Q: The target is a carrier domain-containing protein from Spirosoma.

Target sequence: MTNYERAFQKLQQFLSRTFTLPYSTIAAYQQLQGTLGLSEWEFTEAVVVLETHFGVVLPDEALTPRLTVGELCTLVSQQAGIPNR

Starting antibody Fv, numbered sequentially along each chain (H: heavy, L: light; target residues take no prefix): VH: QVQLPESGPRLVKPSETLSLTCSVSGESISSSINYWTWIRQHPGKGLEWIGNIDDDGDADYSPSLKTRLTISIDTSKNQFYLRLNSATAADTAVYYCARGGLRLYDDEFLYYGMDVWGQGTTVTVSS VL: DIVMTQSPLSLPVTPGEPASISCRSSQSLLDSNGYNYLDWYLQKPGQSPQLLIYLASNRFSGVPDRFSGSGSGTYFTLKISRVEAEDVGVYYCMQGYRLLLTFGQGTKVEIK

A model of the two together, with the target as the first chain:
């Protein structure tokens, strides 16, 4: 799997556990705090889960309230491609 | 062709640990979003979900078995495992491993159910 | 826990005739995207279960057109338009909506 696909996987798993929906279908266009309904706290937790898994720190200015699944996974993938973060 | 043969002892004594291995062939255990699953079937009864594990080692367990159950994974061996401590006669069953998961299609992960099953292995817990 | 209840539990059939099996869930299996997390499995005599239908109505690859699934929310139906001898076995519904994953009790389909 690519880093994008791995980030997507980890986000889906987080969402499944947060909403107790083990096989939740998600799409890249869905907004985390919009369509998917994450609270600010749950969104922050999702970001921390991804940062911890990939050993990265995402830029705060990119973590907007309208961020989609695909955009978050792209951010993670881009940061994971930077060896000395 | 993906296959999931189960292996392990067929007879387990009460109070001992029931240990099973599922060997994944035909794909890497890490190649997709898969929930590697254990399911059992008591003699003459229906199917019971036991638990699952992803390739990072994060497991979910049936609440009735959770205190005795460990599911683990070794991605380098392409295997995942079932360990059930303090076995009793009530644990006598056919044990299946299965692949549940999601597939990426047009920027969407879609649920496909448990689309591959092992052949099953019968474990008897008896003195 | 989501309880899955199948009806009937035993279904004697005549080859060439239709068959229908129902499955009720104690909670809705419908998500906000419109997917119903309900699968149907067949366990033929002496075999492992095999997937027939996923997400309530999608036939799994290689499953004959005579099998169809329908329903939404809490009530689901598996239909076999013309039963064949190879269709005998135990049919299970399963919900994939919430942990603990749960199966129905099974419906044994056998030739009269």
């Amino acid at each position: 799997m690519t880093n994008y696909e791995r980030a997507f996987q980890k986000l889906q798993q987080f969402l499944s556990r947060t909403f107790t929906l083990p096989y939740s279908t998600i799409a890249a266009y869905q907004q985390l705090q919009g369509t998917l309904g994450l609270s600010e706290w749950e969104f922050t937790e999702a970001v921390v889960v991804l940062e911890t898994h990939f050993g990265v720190v995402l830029p705060d200015e990119a973590l907007t309230p309208r961020l989609t699944v695909g955009e978050l996974c792209t951010l993670v993938s881009q940061q994971a491609g930077i060896p000395n973060r | 062709q993906v296959q999931l043969p189960e292996s392990g002892p067929r007879l387990v004594k009460p109070s001992e640990t029931l240990s099973l291995t599922c060997s994944v062939s035909g794909e890497s255990i890490s190649s997709s979003i898969n929930y590697w699953t254990w399911i059992r079937q008591h003699p003459g009864k229906g199917l019971e979900w036991i638990g699952n594990i992803d390739d990072d080692g994060d497991a979910d367990y049936s609440p009735s078995l959770k205190t005795r159950l460990t599911i683990s994974i070794d991605t380098s061996k392409n295997q995942f495992y079932l360990r059930l401590n303090s076995a009793t006669a009530a644990d006598t069953a056919v044990y299946y491993c299965a692949r549940g998961g999601l597939r990426l299609y047009d920027d969407e992960f879609l649920y496909y159910g448990m689309d591959v099953w092992g052949q099953g292995t019968t474990v008897t817990v008896s003195s | 826990d989501i309880v899955m209840t199948q009806s009937p539990l035993s279904l004697p059939v005549t080859p060439g005739e239709p068959a229908s099996i129902s499955c009720r869930s104690s909670q809705s299996l419908l998500d906000s995207n419109g997917y119903n997390y309900l699968d149907w499995y067949l366990q033929k005599p002496g075999q492992s279960p095999q997937l027939l239908i996923y997400l309530a109505s999608n036939r799994f690859s290689g499953v004959p057109d005579r099998f169809s699934g329908s329903g939404s929310g809490t009530y689901f139906t598996l239909k076999i338009s013309r039963v064949e001898a190879e269709d005998v076995g135990v049919y299970y519904c399963m919900q994939g909506y919430r942990l603990l994953l749960t199966f129905g009790q099974g419906t044994k389909v056998e030739i009269k």

All structures and binding effects here are computed predictions, not experimental measurements.

What does D to G at position H:107 do? This CDR-H3 aspartate rests against A28 and shares a backbone hydrogen bond with it.

A: The variant ranks lower and is dropped. No reliable pose emerges, so its contacts are unknown. Glycine may leave the loop too flexible to hold the backbone pairing.

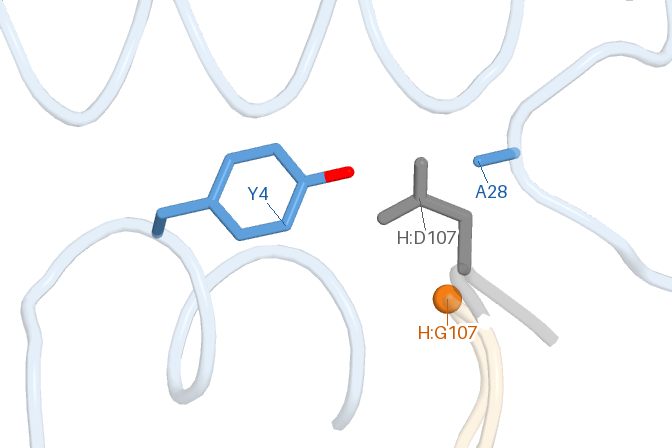
D to G at position H:107 beside Y4 and A28, with the old side chain gray, the new one orange and target residues blue. Throughout, dashed lines are the polar contacts of just the one model drawn; some don't hold up in repeat predictions, and the text doesn't count them.

Q: In the same loop, H:L104 lies against E5. What about L to F at position H:104?

A: Predicted affinity increases, and this becomes the parent sequence. The ring reaches Y4 and F8 as well as E5, while H:D107 gains a hydrogen bond to Y4. A larger aromatic side chain probably covers this helical surface more fully.

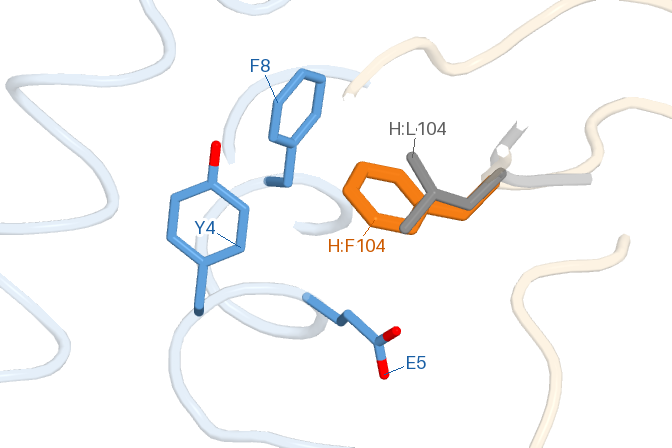
L to F at position H:104, with Y4, E5 and F8.

Q: L:R98 in CDR-L3 hydrogen-bonds to T20 and to the backbone of F19 and T20. How does R to F at position L:98 fare?

A: It is expected to hurt, so arginine stays. The pose is too uncertain to interpret, but a phenyl ring cannot replace arginine's hydrogen bond donors.

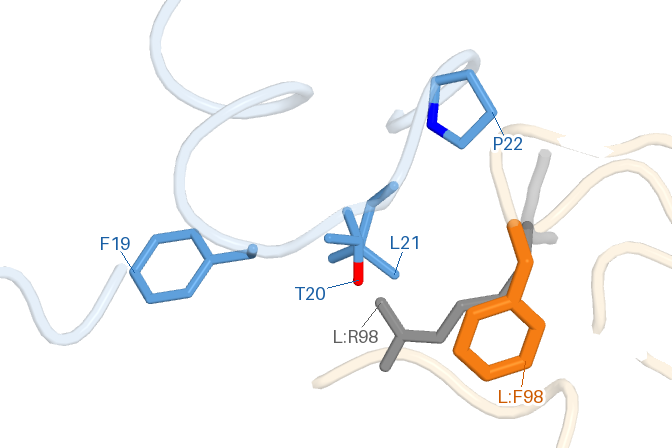
R to F at position L:98, with F19, T20, L21 and P22.

Q: Nearby, L:G96 only grazes P22 and Y23. What follows from G to M at position L:96?

A: Predicted affinity decreases, and the parent sequence stands. Methionine hardly reaches Y23, and the pose shifts. Despite new contacts elsewhere, H:Y35 and H:L102 lose Q12, and H:F109 loses its backbone bond to I26. The long side chain may not fit here.

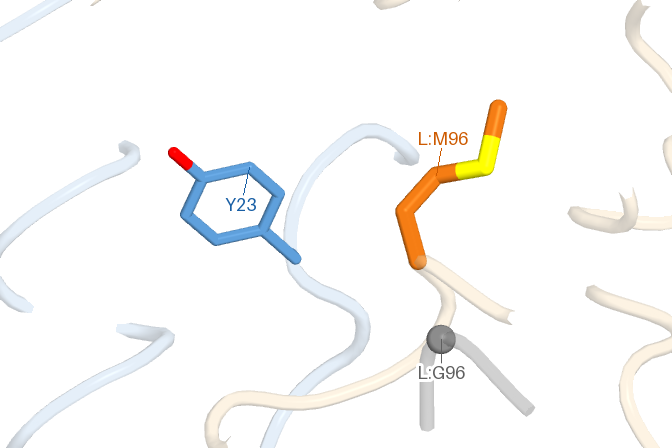
G to M at position L:96, with Y23.

Q: And G to A at position L:96, replacing the same glycine?

A: This ranks higher and is carried forward. Alanine sits against Y23, suggesting a gap with room for a methyl group but not for methionine.

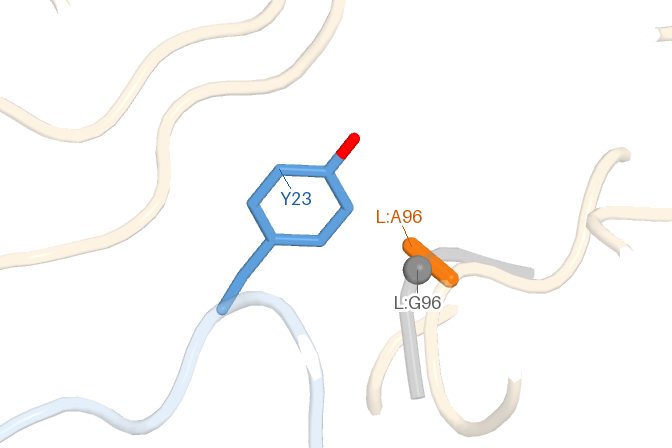
G to A at position L:96, with Y23.

Q: H:S30 in CDR-H1 brushes M1. What about S to N at position H:30?

A: The ranking is about the same, and serine stays. A backbone hydrogen bond to R6 appears, as do salt bridges from H:D54 and H:D60 to R17. Such polar contacts may do little more than replace interactions with water.

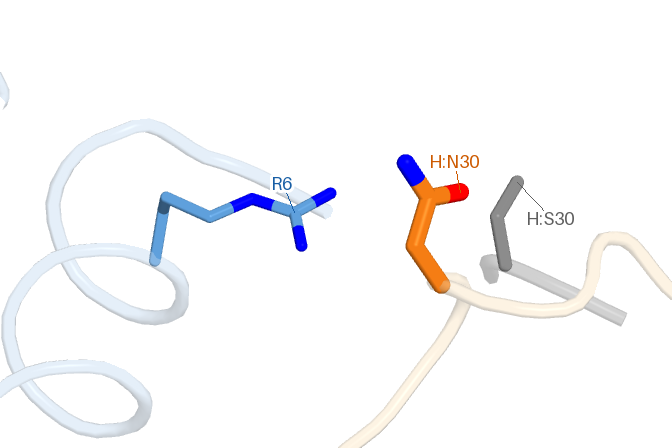
S to N at position H:30, with R6.

Q: In CDR-L1, L:N33 hydrogen-bonds to Q30. What does N to E at position L:33 do?

A: Predicted affinity is essentially unchanged, so it is not adopted. Glutamate bonds to both Y29 and Q30, and the heavy chain adds contacts, while L:R98 loses packing against T20. Either polar residue seems acceptable here.

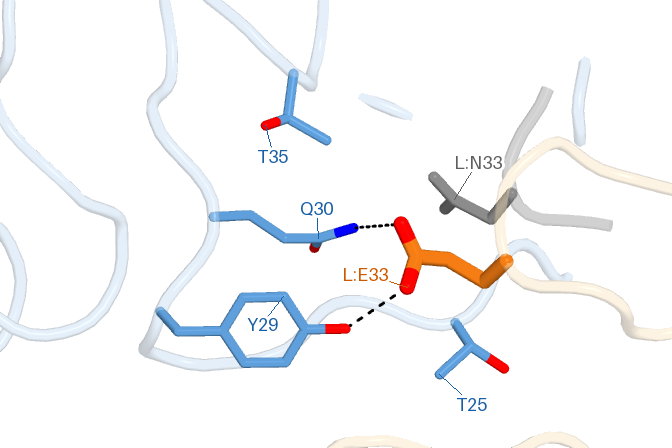
N to E at position L:33, with T25, Y29, Q30 and T35.

Q: L:Y37 lies against L21 and Y23 and hydrogen-bonds to T25, including its backbone. How does Y to V at position L:37 compare?

A: It is expected to reduce affinity, and tyrosine remains. Valine makes no lasting target contact, and L:R98 loses its bond to the T20 backbone. Valine is probably too short, and it lacks the hydroxyl.

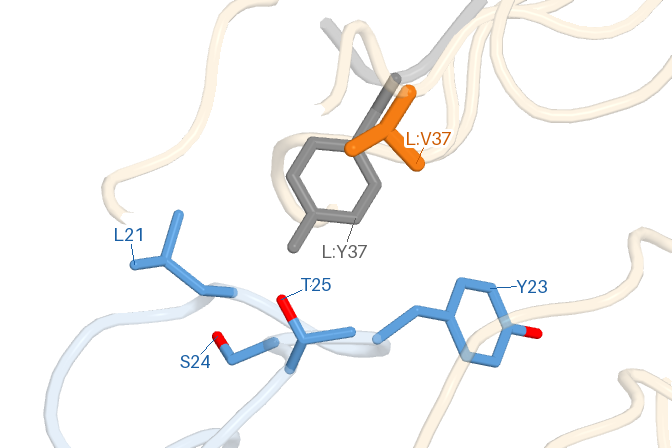
Y to V at position L:37, with L21, Y23, S24 and T25.

Q: L:L101 in CDR-L3 also rests against Y23. What about L to Y at position L:101?

A: The variant ranks far lower and is discarded. The new tyrosine only skims Y23. Although contacts with K10 and Q13 appear, H:L102 loses Q12, and H:D107 loses its bond to Y4 and packing against A28. The bulky ring plausibly disturbs how CDR-H3 is seated.

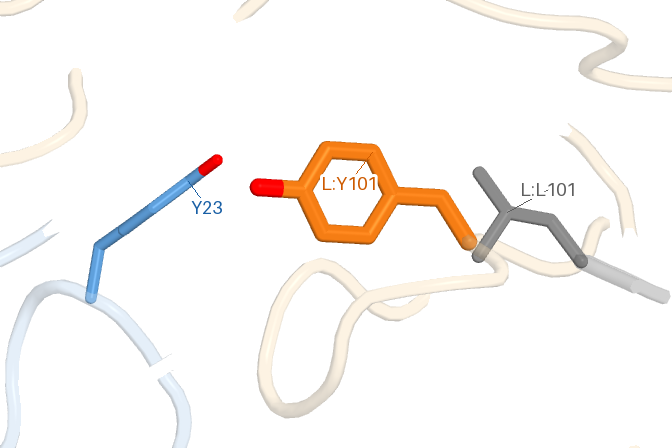
L to Y at position L:101, with Y23.

Q: H:L102 in CDR-H3 touches both Q12 and Y23. What comes of L to I at position H:102?

A: Predicted affinity falls, so leucine is kept. Isoleucine retains Y23 but loses Q12. Since the two residues are isomers, shape is the likely cause: isoleucine branches closer to the backbone.

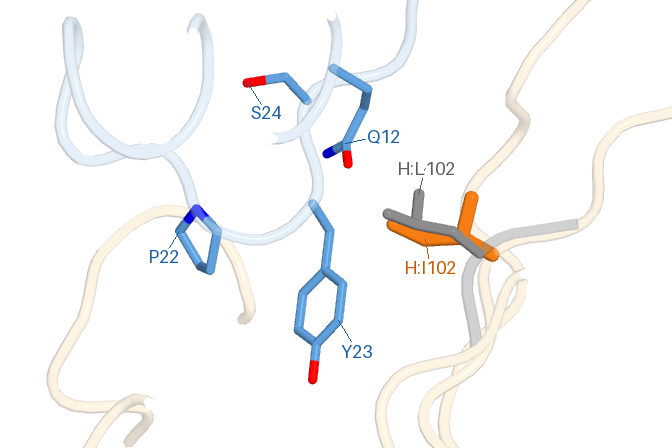
L to I at position H:102, with Q12, P22, Y23 and S24.

Q: H:F109 packs against F8 and Q9, and its backbone pairs with I26. What about F to L at position H:109?

A: It is expected to enhance affinity and joins the parent sequence. Leucine keeps F8 and the I26 bond while trading Q9 for Q12. A smaller hydrophobic side chain may settle more easily against the helix.

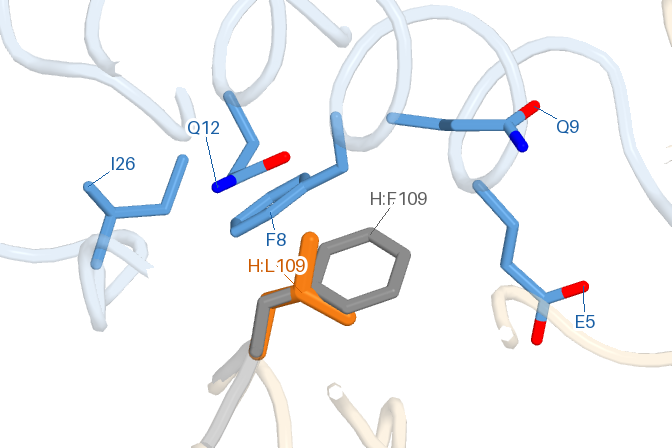
F to L at position H:109, with E5, F8, Q9, Q12 and I26.

Q: L:Y37 still touches L21 and Y23 and bonds to the T25 backbone. What does Y to N at position L:37 do?

A: It ranks lower, leaving tyrosine in place. Asparagine offers only a hydrogen bond to S24. Polar contacts form at R6 and Q9, but H:L102 loses both Q12 and Y23. Together with valine, this suggests that a short side chain, polar or not, cannot replace the ring.

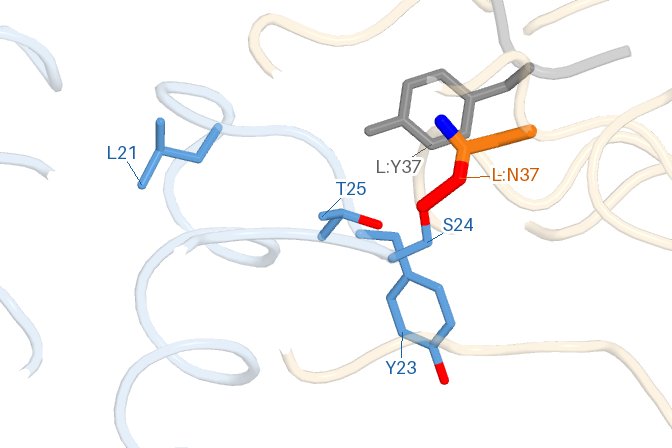
Y to N at position L:37, with L21, Y23, S24 and T25.

Q: H:D56 in CDR-H2 forms salt bridges with R6 and K10. What happens with D to R at position H:56?

A: The ranking hardly moves, and aspartate stays. Both bridges disappear, and arginine brings a positive charge close to K10. The contacts would suggest a penalty, so these bridges probably contribute little.

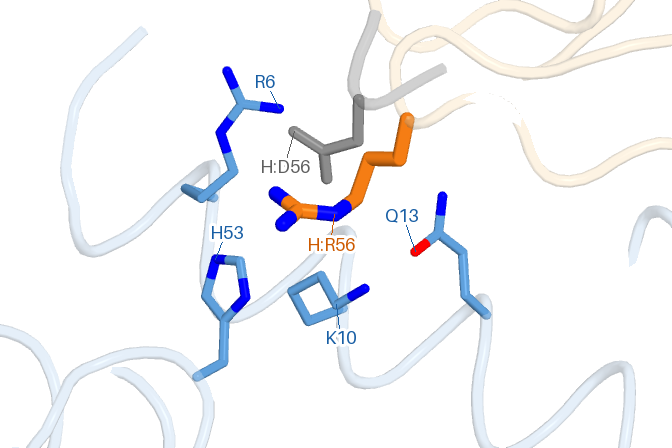
D to R at position H:56, with R6, K10, Q13 and H53.

Q: The next variant combines S to N at position H:32, I to N at position H:33, D to E at position H:60 and L to I at position H:110. Beforehand, H:S32 grazes M1, H:I33 lies against M1 and Q9, H:D60 has no stable contact, and H:L110 touches T25. How does it fare?

A: Predicted affinity increases, and all four enter the parent sequence. H:N33 leaves M1 but adds a hydrogen bond to its packing against Q9. H:N32 still grazes M1, H:E60 has no stable contact, and H:I110 keeps T25. Meanwhile, H:Y35 loses its bond to Q12, and H:D55 its bridge to R6. Pairing the amides of H:N33 and Q9 may help, but no single substitution can be credited.

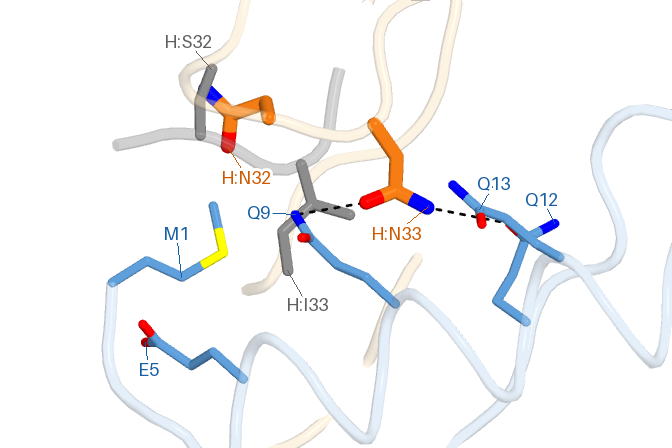
S to N at position H:32 and I to N at position H:33, with M1, E5, Q9, Q12 and Q13.

Q: What about L to V at position L:101, where leucine contacts Y23?

A: It is expected to be roughly neutral and is not adopted. Valine only brushes P22 and Y23. The light chain loses other packing against L21 and Y23, while the heavy chain gains contacts with Q9 and Q12, perhaps compensating. This site seems to tolerate a smaller residue more readily than a large ring.

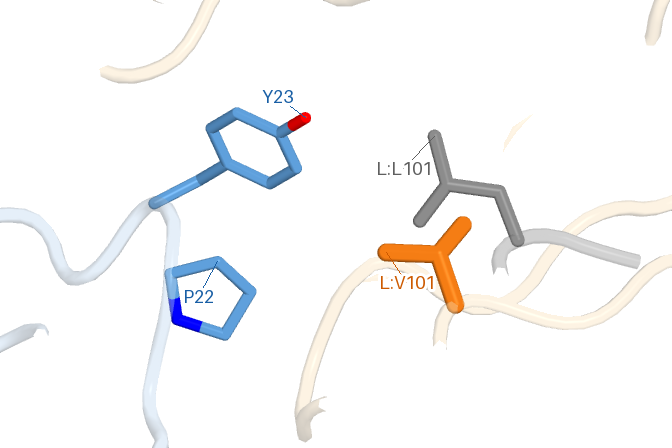
L to V at position L:101, with P22 and Y23.

Q: And L to V at position H:102, where leucine spans Q12 and Y23?

A: Predicted affinity drops sharply, so leucine stays. Valine still touches both, though L:Y37 loses Y23; the contacts do not fully explain so large a fall. Valine and isoleucine both branch at the beta carbon, which may suit this position poorly.

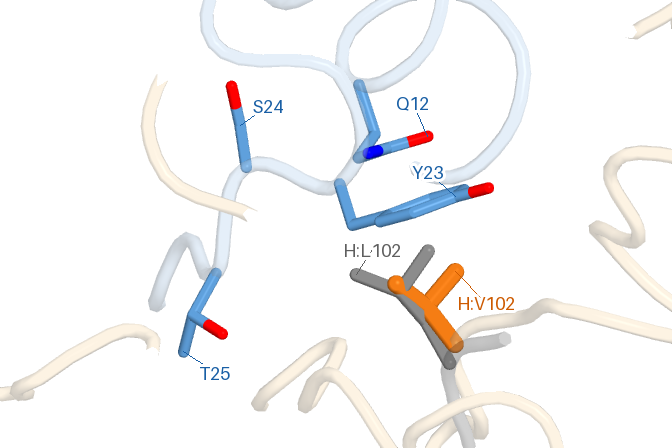
L to V at position H:102, with Q12, Y23, S24 and T25.

Q: L:R98 now rests against T20 and bonds to its backbone. What does R to F at position L:98 do in this parent sequence?

A: It ranks far lower and is set aside. This time there is a pose, with the ring against L21 and P22 instead of T20. L:D31 and L:Y37 lose L21, and H:N52 loses a hydrogen bond to Y23. The ring probably gives up a polar anchor while displacing its neighbors.

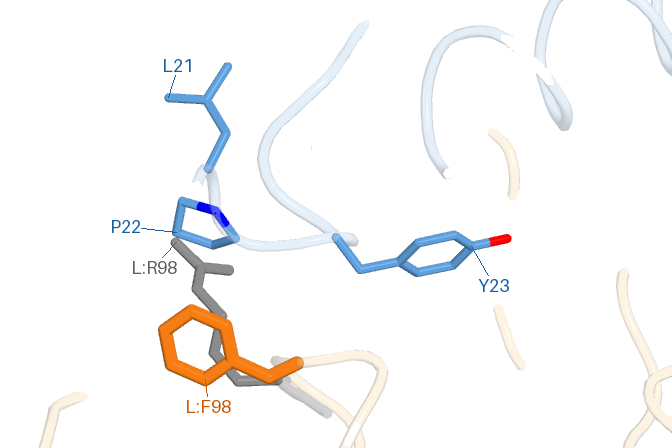
R to F at position L:98, with L21, P22 and Y23, and the old binder laid onto the new pose.

Q: H:Y35 in CDR-H1 lies against Y23. What about Y to I at position H:35?

A: Predicted affinity stays about level, and tyrosine is retained. Isoleucine also packs against Y23, so hydrophobic contact appears sufficient without a ring.

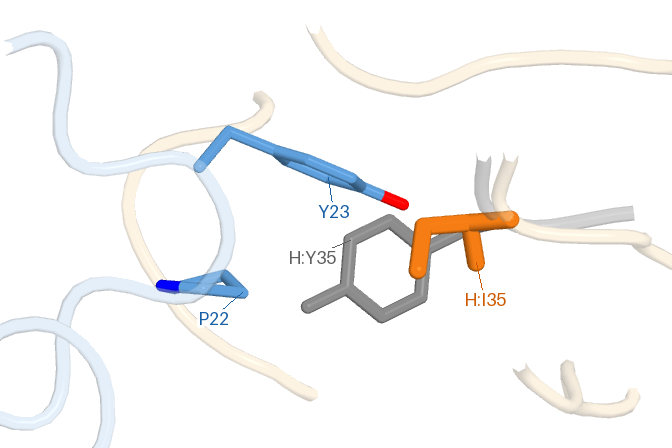
Y to I at position H:35, with P22 and Y23.

Q: Which design ranks highest overall?

A: The one carrying H:N32, H:N33, H:E60, H:F104, H:L109, H:I110 and L:A96. It ranks far higher than the start, and its interface is predicted with confidence.

Final sequence: VH: QVQLPESGPRLVKPSETLSLTCSVSGESISSNNNYWTWIRQHPGKGLEWIGNIDDDGDAEYSPSLKTRLTISIDTSKNQFYLRLNSATAADTAVYYCARGGLRFYDDELIYYGMDVWGQGTTVTVSS VL: DIVMTQSPLSLPVTPGEPASISCRSSQSLLDSNGYNYLDWYLQKPGQSPQLLIYLASNRFSGVPDRFSGSGSGTYFTLKISRVEAEDVGVYYCMQAYRLLLTFGQGTKVEIK

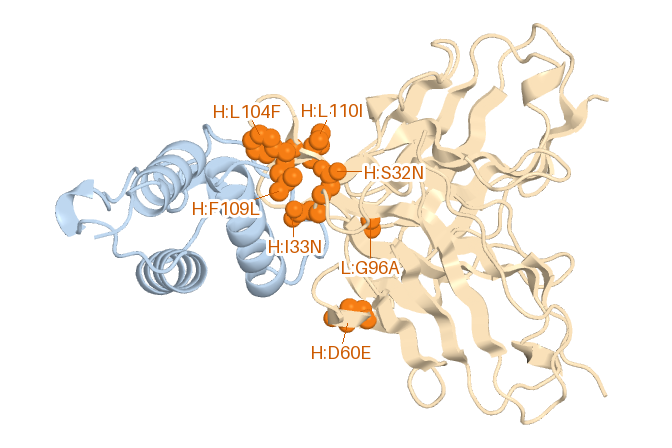
The final complex, with the target pale blue, the binder pale orange and side chains that differ from the start as orange spheres.

Q: What does this target want from a binder?

A: The predictions favor close packing around Y23 and its loop, with CDR-H3 also covering the helix from Y4 to Q12. Around Y23, they favor leucine at H:102, alanine at L:96, leucine or valine at L:101, and tyrosine or isoleucine at H:35. Against the helix, they prefer phenylalanine at H:104 and leucine at H:109.

The favored polar anchors reach the target's backbone: L:Y37 to T25, L:R98 to T20, H:D107 to A28 and H:L109 to I26. Asparagine at H:33 pairs with Q9, though its benefit is not isolated. Polar substitutions at H:30, H:56 and L:33 make little predicted difference.

The predictions argue against bulk at L:96 and L:101, beta branching at H:102, short side chains at L:37, phenylalanine at L:98 and glycine at H:107.